Interviewer: A phenylalanine on one helix stands out at this site on our target, PTS fructose transporter subunit IIB.

The target sequence is: MAAVNILSVCGSGTVTSSMVAAKLKEKLGERGYSVSTTEARPTEALNLATSGRFDILTHTSPLPDGDYTIPTVNAFACITGMGEDQFFEDVVAALKSVGK

The starting minibinder, 67 residues long, is: SSKYTVWALVDEESPIFAVVDKKGNVVEFKYGYDGDIVLKIKGVDTKEEALEAIEEYKDEIEELLNR

Backbone model:
Amino acid sequence: MAAVNILSVCGSGTVTSSMVAAKLKEKLGERGYSVSTTEARPTEALNLATSGRFDILTHTSPLPDGDYTIPTVNAFACITGMGEDQFFEDVVAALKSVGK
Amino acid sequence: SSKYTVWALVDEESPIFAVVDKKGNVVEFKYGYDGDIVLKIKGVDTKEEALEAIEEYKDEIEELLNR
Repeated sequence: MAAVNILSVCGSGTVTSSMVAAKLKEKLGERGYSVSTTEARPTEALNLATSGRFDILTHTSPLPDGDYTIPTVNAFACITGMGEDQFFEDVVAALKSVGK
Repeated sequence: SSKYTVWALVDEESPIFAVVDKKGNVVEFKYGYDGDIVLKIKGVDTKEEALEAIEEYKDEIEELLNR
């Protein structure tokens, strides 16, 4: 089982961010990943993304401009229900790109 | 079917608007951050129509939040 650490950037929506985290854990768990999520506000995103503690970043809010050193994947599909399959394929591809 | 759908995520702080294409891609974010109240505003065929809808709904939502 591969351990993965996901930085989840969200605004003030605690219910929507919890829903995204649950979907990540379920869908990636089916692929053999052990998922840990850490929630962050957009103002913290660049600093946390560059800390070396996370494999990828997902976001439901706009990200501040900057040089993100891990892959970023827009998770809005989890909110709308449109394009979720593609979102999870993008997440898996992002994890593979960093060796997971 | 419309080419774009305008969505809003709203709470007591700052609503965000998103313009989503038919594939589910967000092609535009405007204004705030996400929130827990998910509103499907309307479908439109152009980005210009989406931006006009955002401006109209922004005024209405901000008025309600300032009650």

How do they meet?

Designer: Every structure and outcome here is computed rather than measured, and may be mistaken. That phenylalanine, F76, touches binder W7, L9, A18, V20, V26 and F29. Binder I16 and F29 lie against target P62, while binder D34 and D36 hydrogen-bond to the target backbone from G11 to T16. Each mutant is compared with its parent, the best design so far.

Interviewer: Which direction does binding move with V20->E + D34->Q + V38->M?

Designer: Sharply downward, by prediction. In the parent, V20 touches target F76, V38 touches I79, and D34 hydrogen-bonds to the G11 to G13 backbone and T60. The mutant has no reliable pose. Charge beside F76 or a disrupted loop fit could hurt, but no substitution can be singled out.

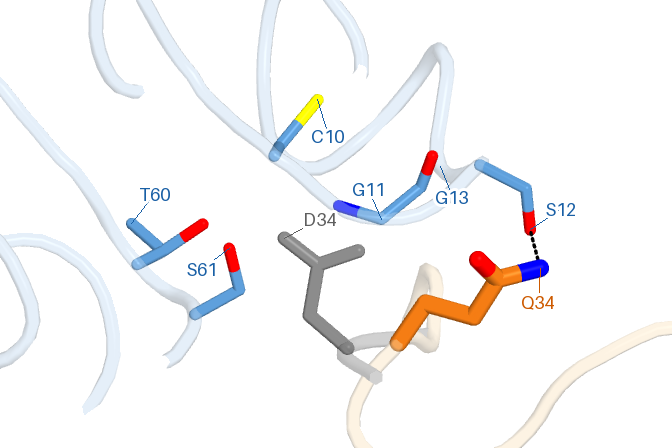
D34->Q near target G11, S12, G13 and T60, with the old side chain gray, the new orange and target residues blue. These views use one predicted model apiece and draw its polar contacts as dashes; the description keeps to bonds found in a majority of the models.

Interviewer: Can the K22->L mutant out-bind the parent?

Designer: No, it is predicted to fall short. This loop lysine only grazes target M82, and the mutant cannot be placed with confidence. So faint a contact doesn't explain the loss.

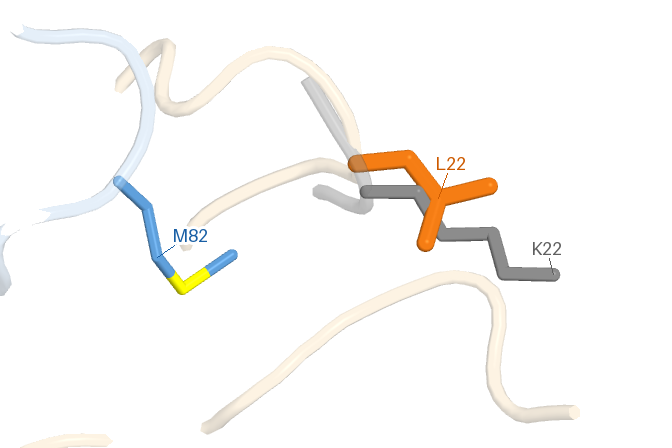
K22->L beside target M82.

Interviewer: So if I introduce G35->Q, does binding go down?

Designer: Yes, predicted binding drops steeply. The loop glycine brushes target S12, G13 and T16, and with glutamine no dependable pose emerges. Perhaps this turn between two bonding aspartates needs glycine's small size or backbone freedom.

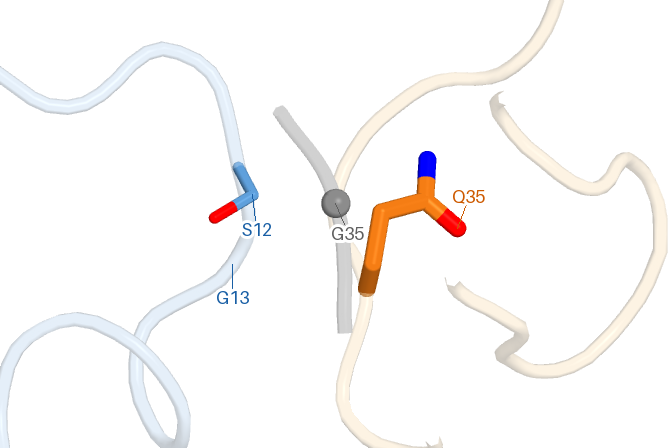
G35->Q beside target S12 and G13.

Interviewer: Would W7->Y be worth keeping?

Designer: No, computed binding declines greatly. The first-strand tryptophan rests on target F76 and T80, whereas the mutant's placement is uncertain. Tyrosine's smaller ring may cover that helical patch too poorly.

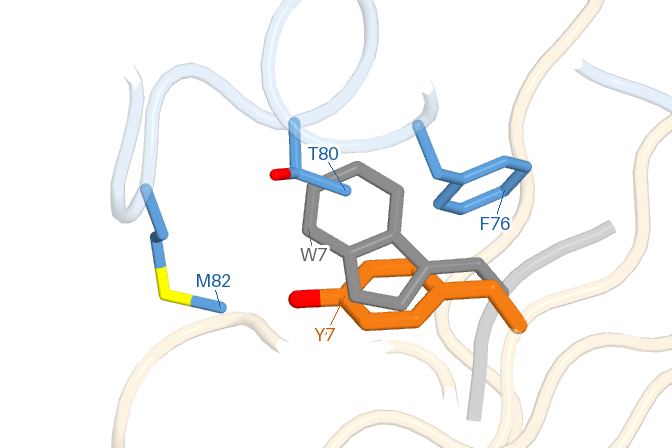
W7->Y with target F76, T80 and M82.

Interviewer: What happens when the binder carries V20->L?

Designer: Binding is expected to deteriorate. Valine on the second strand touches target F76, and leucine yields no trustworthy pose. Both are hydrophobic, so I suspect size or shape matters here.

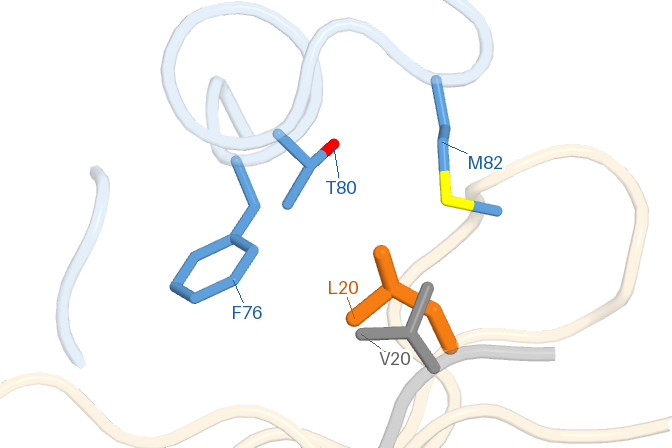
V20->L with target F76, T80 and M82.

Interviewer: Is this binder improved by F29->Y?

Designer: It appears so in the predictions, and this becomes the parent. The third-strand ring still touches target S61, P62 and F76, and now hydrogen-bonds to N74 and the T60 backbone. Binder D34 loses contact with target C10. The added hydroxyl plausibly helps by satisfying polar groups beside the ring.

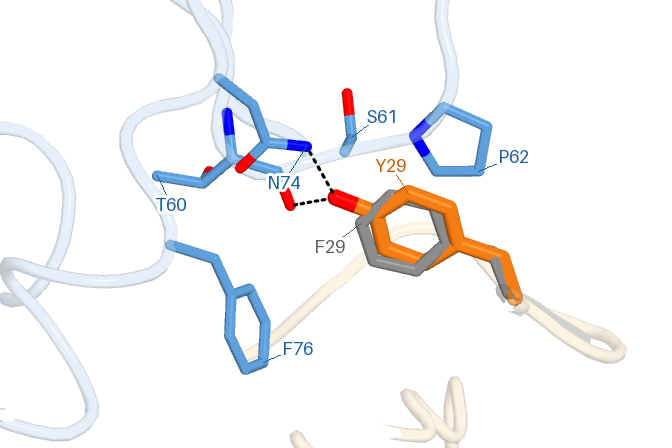
F29->Y among target T60, S61, P62, N74 and F76.

Interviewer: Which way does binding move with P15->Y?

Designer: Upward, as modelled, so it is carried forward. Neither residue at this second-strand position contacts the target steadily, and binder D34's backbone loses a hydrogen bond to target S12. The contacts leave the gain unexplained.

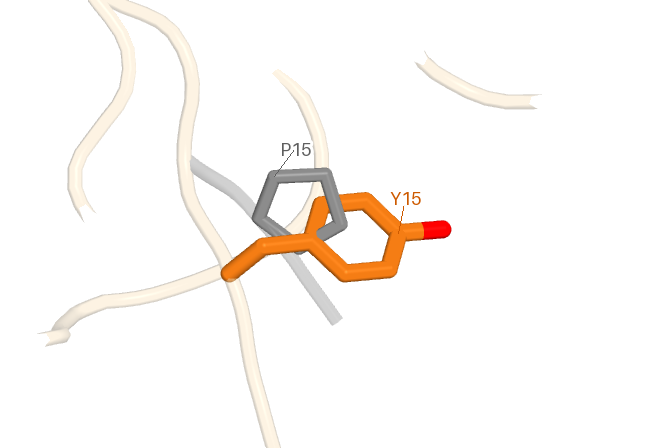
P15->Y, with no target residue close enough to draw.

Interviewer: Can I16->Y out-bind the parent?

Designer: Yes, by a wide predicted margin, making it the new parent. On the second strand, isoleucine touches target P62, while tyrosine spans S61 and P62. Binder Y33 also reaches P62, although binder L9, Y29 and D34 lose contact with target I79, F76 and G11, respectively. Aromatic rings often sit well against proline, which may account for the gain.

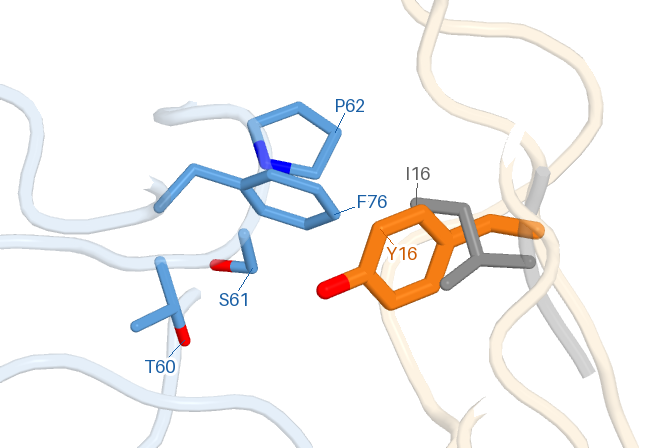
I16->Y with target T60, S61, P62 and F76.

Interviewer: If I introduce Y16->N, does binding go down?

Designer: Yes, modelled binding falls a long way. Asparagine gives up target S61 and P62 and finds no steady partner. Binder Y33 gains contacts, but binder W7 leaves target F76, and Y29 loses its bond to target N74. This position seems to need a large nonpolar surface.

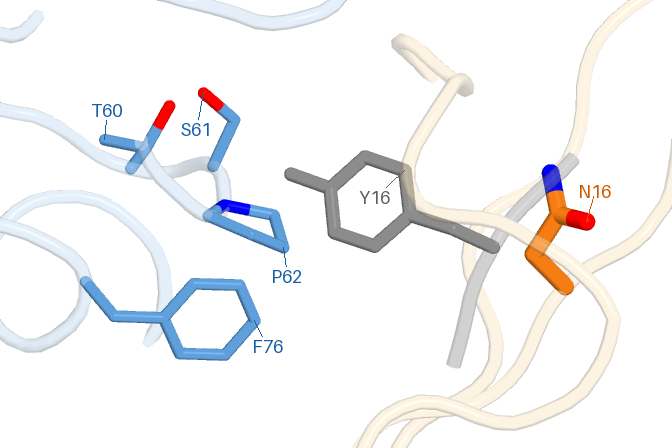
Y16->N with target T60, S61, P62 and F76.

Interviewer: Would S2->P + S14->G + K23->N be worth adopting?

Designer: Yes, predicted binding improves, and all three enter the parent. Positions 2 and 14 have no steady target contact before or after, and loop position 23 still just skims target M82 and G83. Elsewhere, binder L9 regains target I79, E13 meets target S12, and Y16 bonds to the target's T60 backbone, while D34 loses a salt bridge to target R41. The benefit may be indirect, and no single substitution earns the credit.

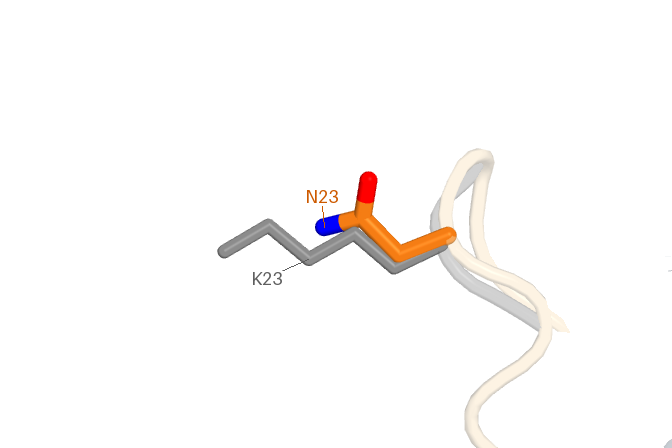
K23->N, with no target residue near enough to show.

Interviewer: What happens to binding with E13->I?

Designer: It is expected to stay level, so the parent keeps E13. Both side chains touch target S12 from a binder loop, suggesting that the charge contributes little.

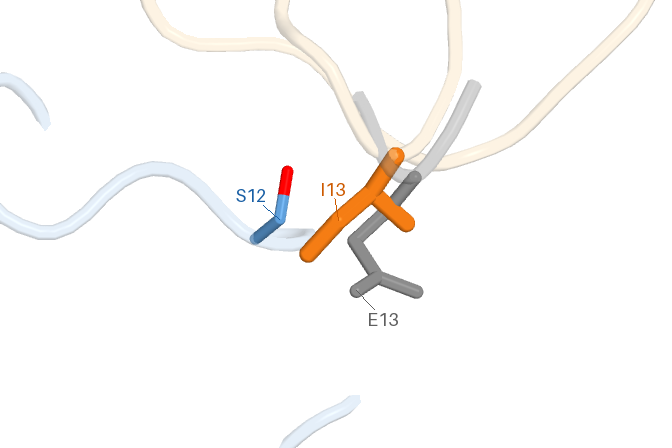
E13->I beside target S12.

Interviewer: Is the binder improved by Y29->R?

Designer: It appears not; computed binding worsens severely. Tyrosine lies against target S61 and P62 and bonds to T60 and N74, while arginine gives no credible pose. A flexible, charged chain probably cannot replace a ring holding its hydroxyl in place.

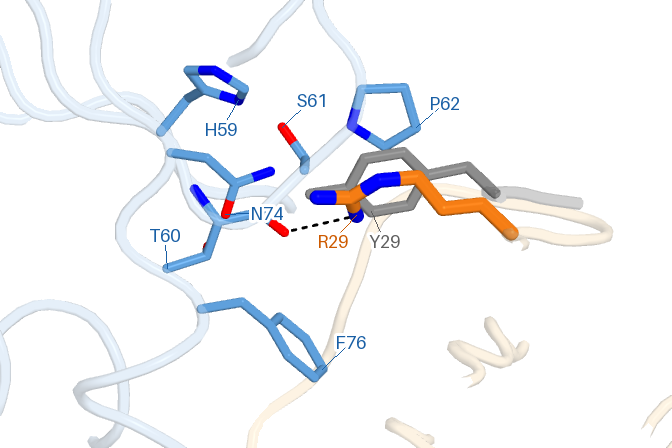
Y29->R among target T60, S61, P62 and N74.

Interviewer: Which direction does binding take with D36->E?

Designer: Downward, by prediction. The fourth-strand aspartate hydrogen-bonds to the backbone of target T14, V15 and T16, and to the T16 side chain. Glutamate still touches G13 and V15 but makes none of those bonds, and binder D34 loses its bond to the target's S12 backbone. The extra carbon may spoil the fit.

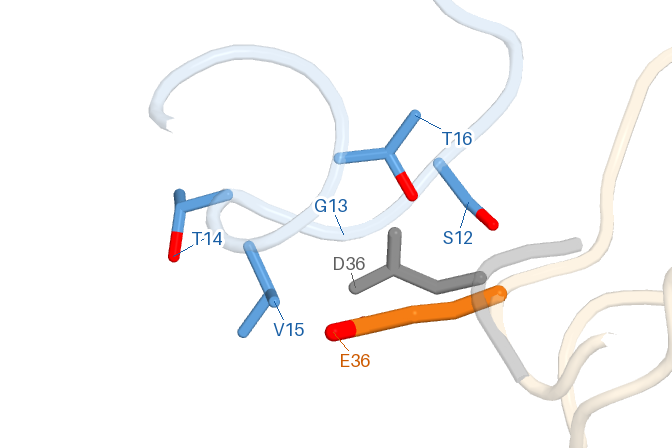
D36->E along target S12 to T16.

Interviewer: Can D36->N out-bind the parent?

Designer: No, the prediction is a tie, and D36 stays. Asparagine keeps contact with target G13 and the bond to T16's side chain, but loses the backbone bonds. Binder E13 gains a salt bridge to target R41, which might compensate. Set beside glutamate, this suggests length matters more than charge.

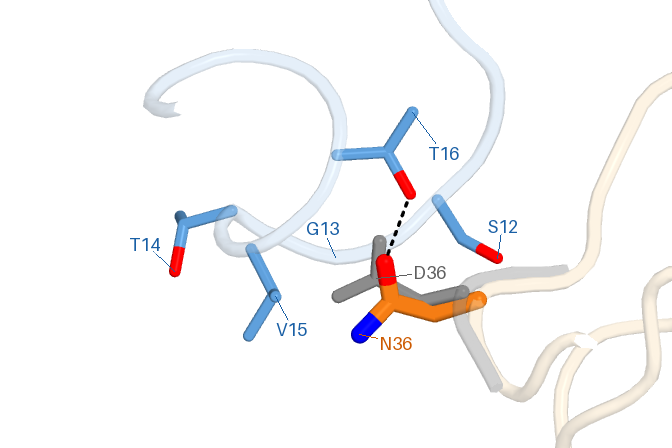
D36->N along target S12 to T16.

Interviewer: So with E13->D + Y16->E + Y29->F, does binding go down?

Designer: Yes, predicted binding drops heavily. Binder position 13 lets go of target S12, and position 16 trades its ring contacts and T60 bond for a hydrogen bond to target S61. F29 lies against target T60, S61, P62 and F76 but lacks tyrosine's hydrogen bonds. Losing both tyrosines is a plausible cause, though the effects are not separated.

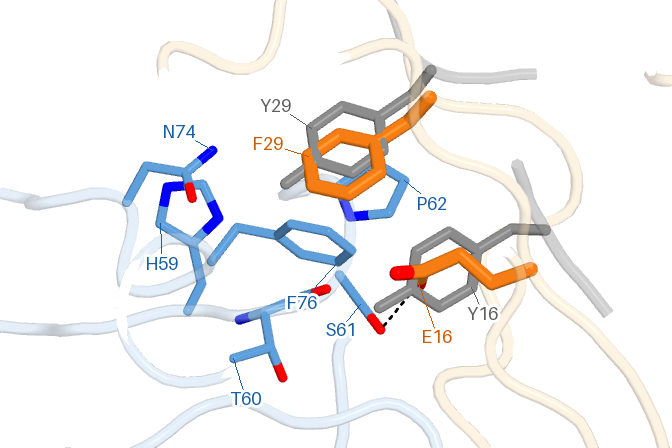
Y29->F + Y16->E among target T60, S61, P62, N74 and F76.

Interviewer: Would A18->S + Y33->H + D36->N be worth keeping?

Designer: No, modelled binding declines steeply. Serine still touches target F76 but puts a polar group beside it. In the binder loop, histidine exchanges tyrosine's contacts with target P42, P62 and P64 for a bond to S12. Asparagine retains bonds to the target's T14 and V15 backbone. Since D36->N alone ties, suspicion falls on the other two or on the combination.

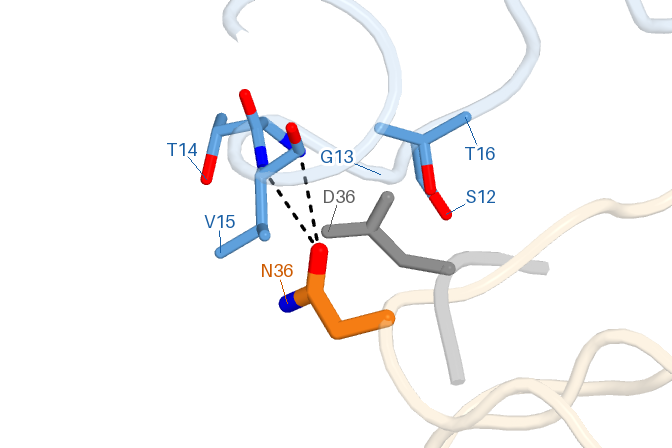
D36->N beside target S12, G13, T14, V15 and T16.

Interviewer: What happens when the binder carries G24->L?

Designer: Binding is predicted to deteriorate badly. The loop glycine hardly reaches target M82, whereas leucine settles against it. Binder E13 and D34 gain salt bridges to target R41, but L9 loses target I79, Y16 loses F76, and D36 loses its T14 backbone bond. Bulk at this edge may shift the binder off its central contacts.

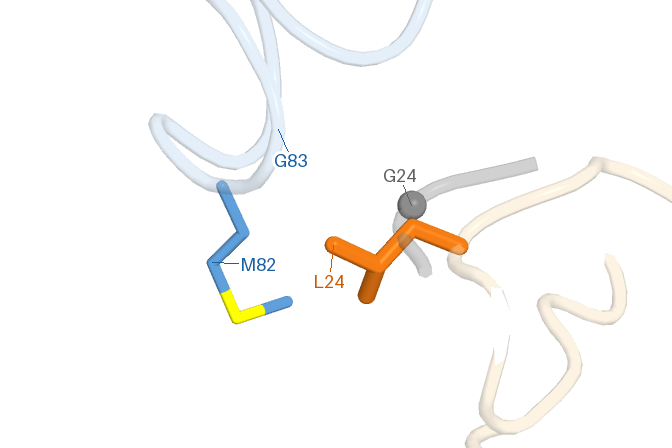
G24->L beside target M82 and G83.

Interviewer: Which design comes out best?

Designer: The one carrying S2->P + S14->G + P15->Y + I16->Y + K23->N + F29->Y. It is predicted to bind far better than the start, with a confidently modelled interface.

Its sequence is: SPKYTVWALVDEEGYYFAVVDKNGNVVEYKYGYDGDIVLKIKGVDTKEEALEAIEEYKDEIEELLNR

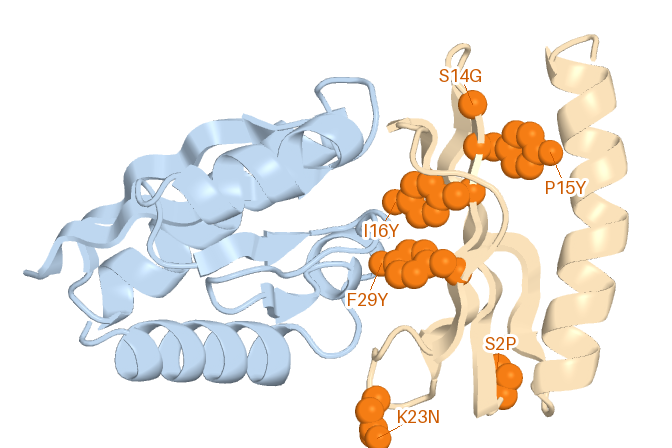
The whole final complex, target pale blue and binder pale orange, with side chains that differ from the start as orange spheres.

Interviewer: What does this target want from a binder?

Designer: The predictions favor tyrosines at binder positions 16 and 29, with rings against target S61 and P62 and hydrogen bonds to the T60 backbone, plus target N74 for Y29. Binder Y33 covers the nearby prolines. Around target F76, I79 and T80, they favor a hydrophobic face that keeps W7 large and V20 compact, alongside L9, A18, V26 and V38. Along target S12 to T16, they favor the binder's D34 and G35, followed by a short polar side chain at 36, either aspartate or asparagine.

They disfavor bulk replacing the binder's glycines at 24 and 35, leucine at 20 or 22, a longer acid at 36, and polar or charged chains in place of the rings at 16 and 29.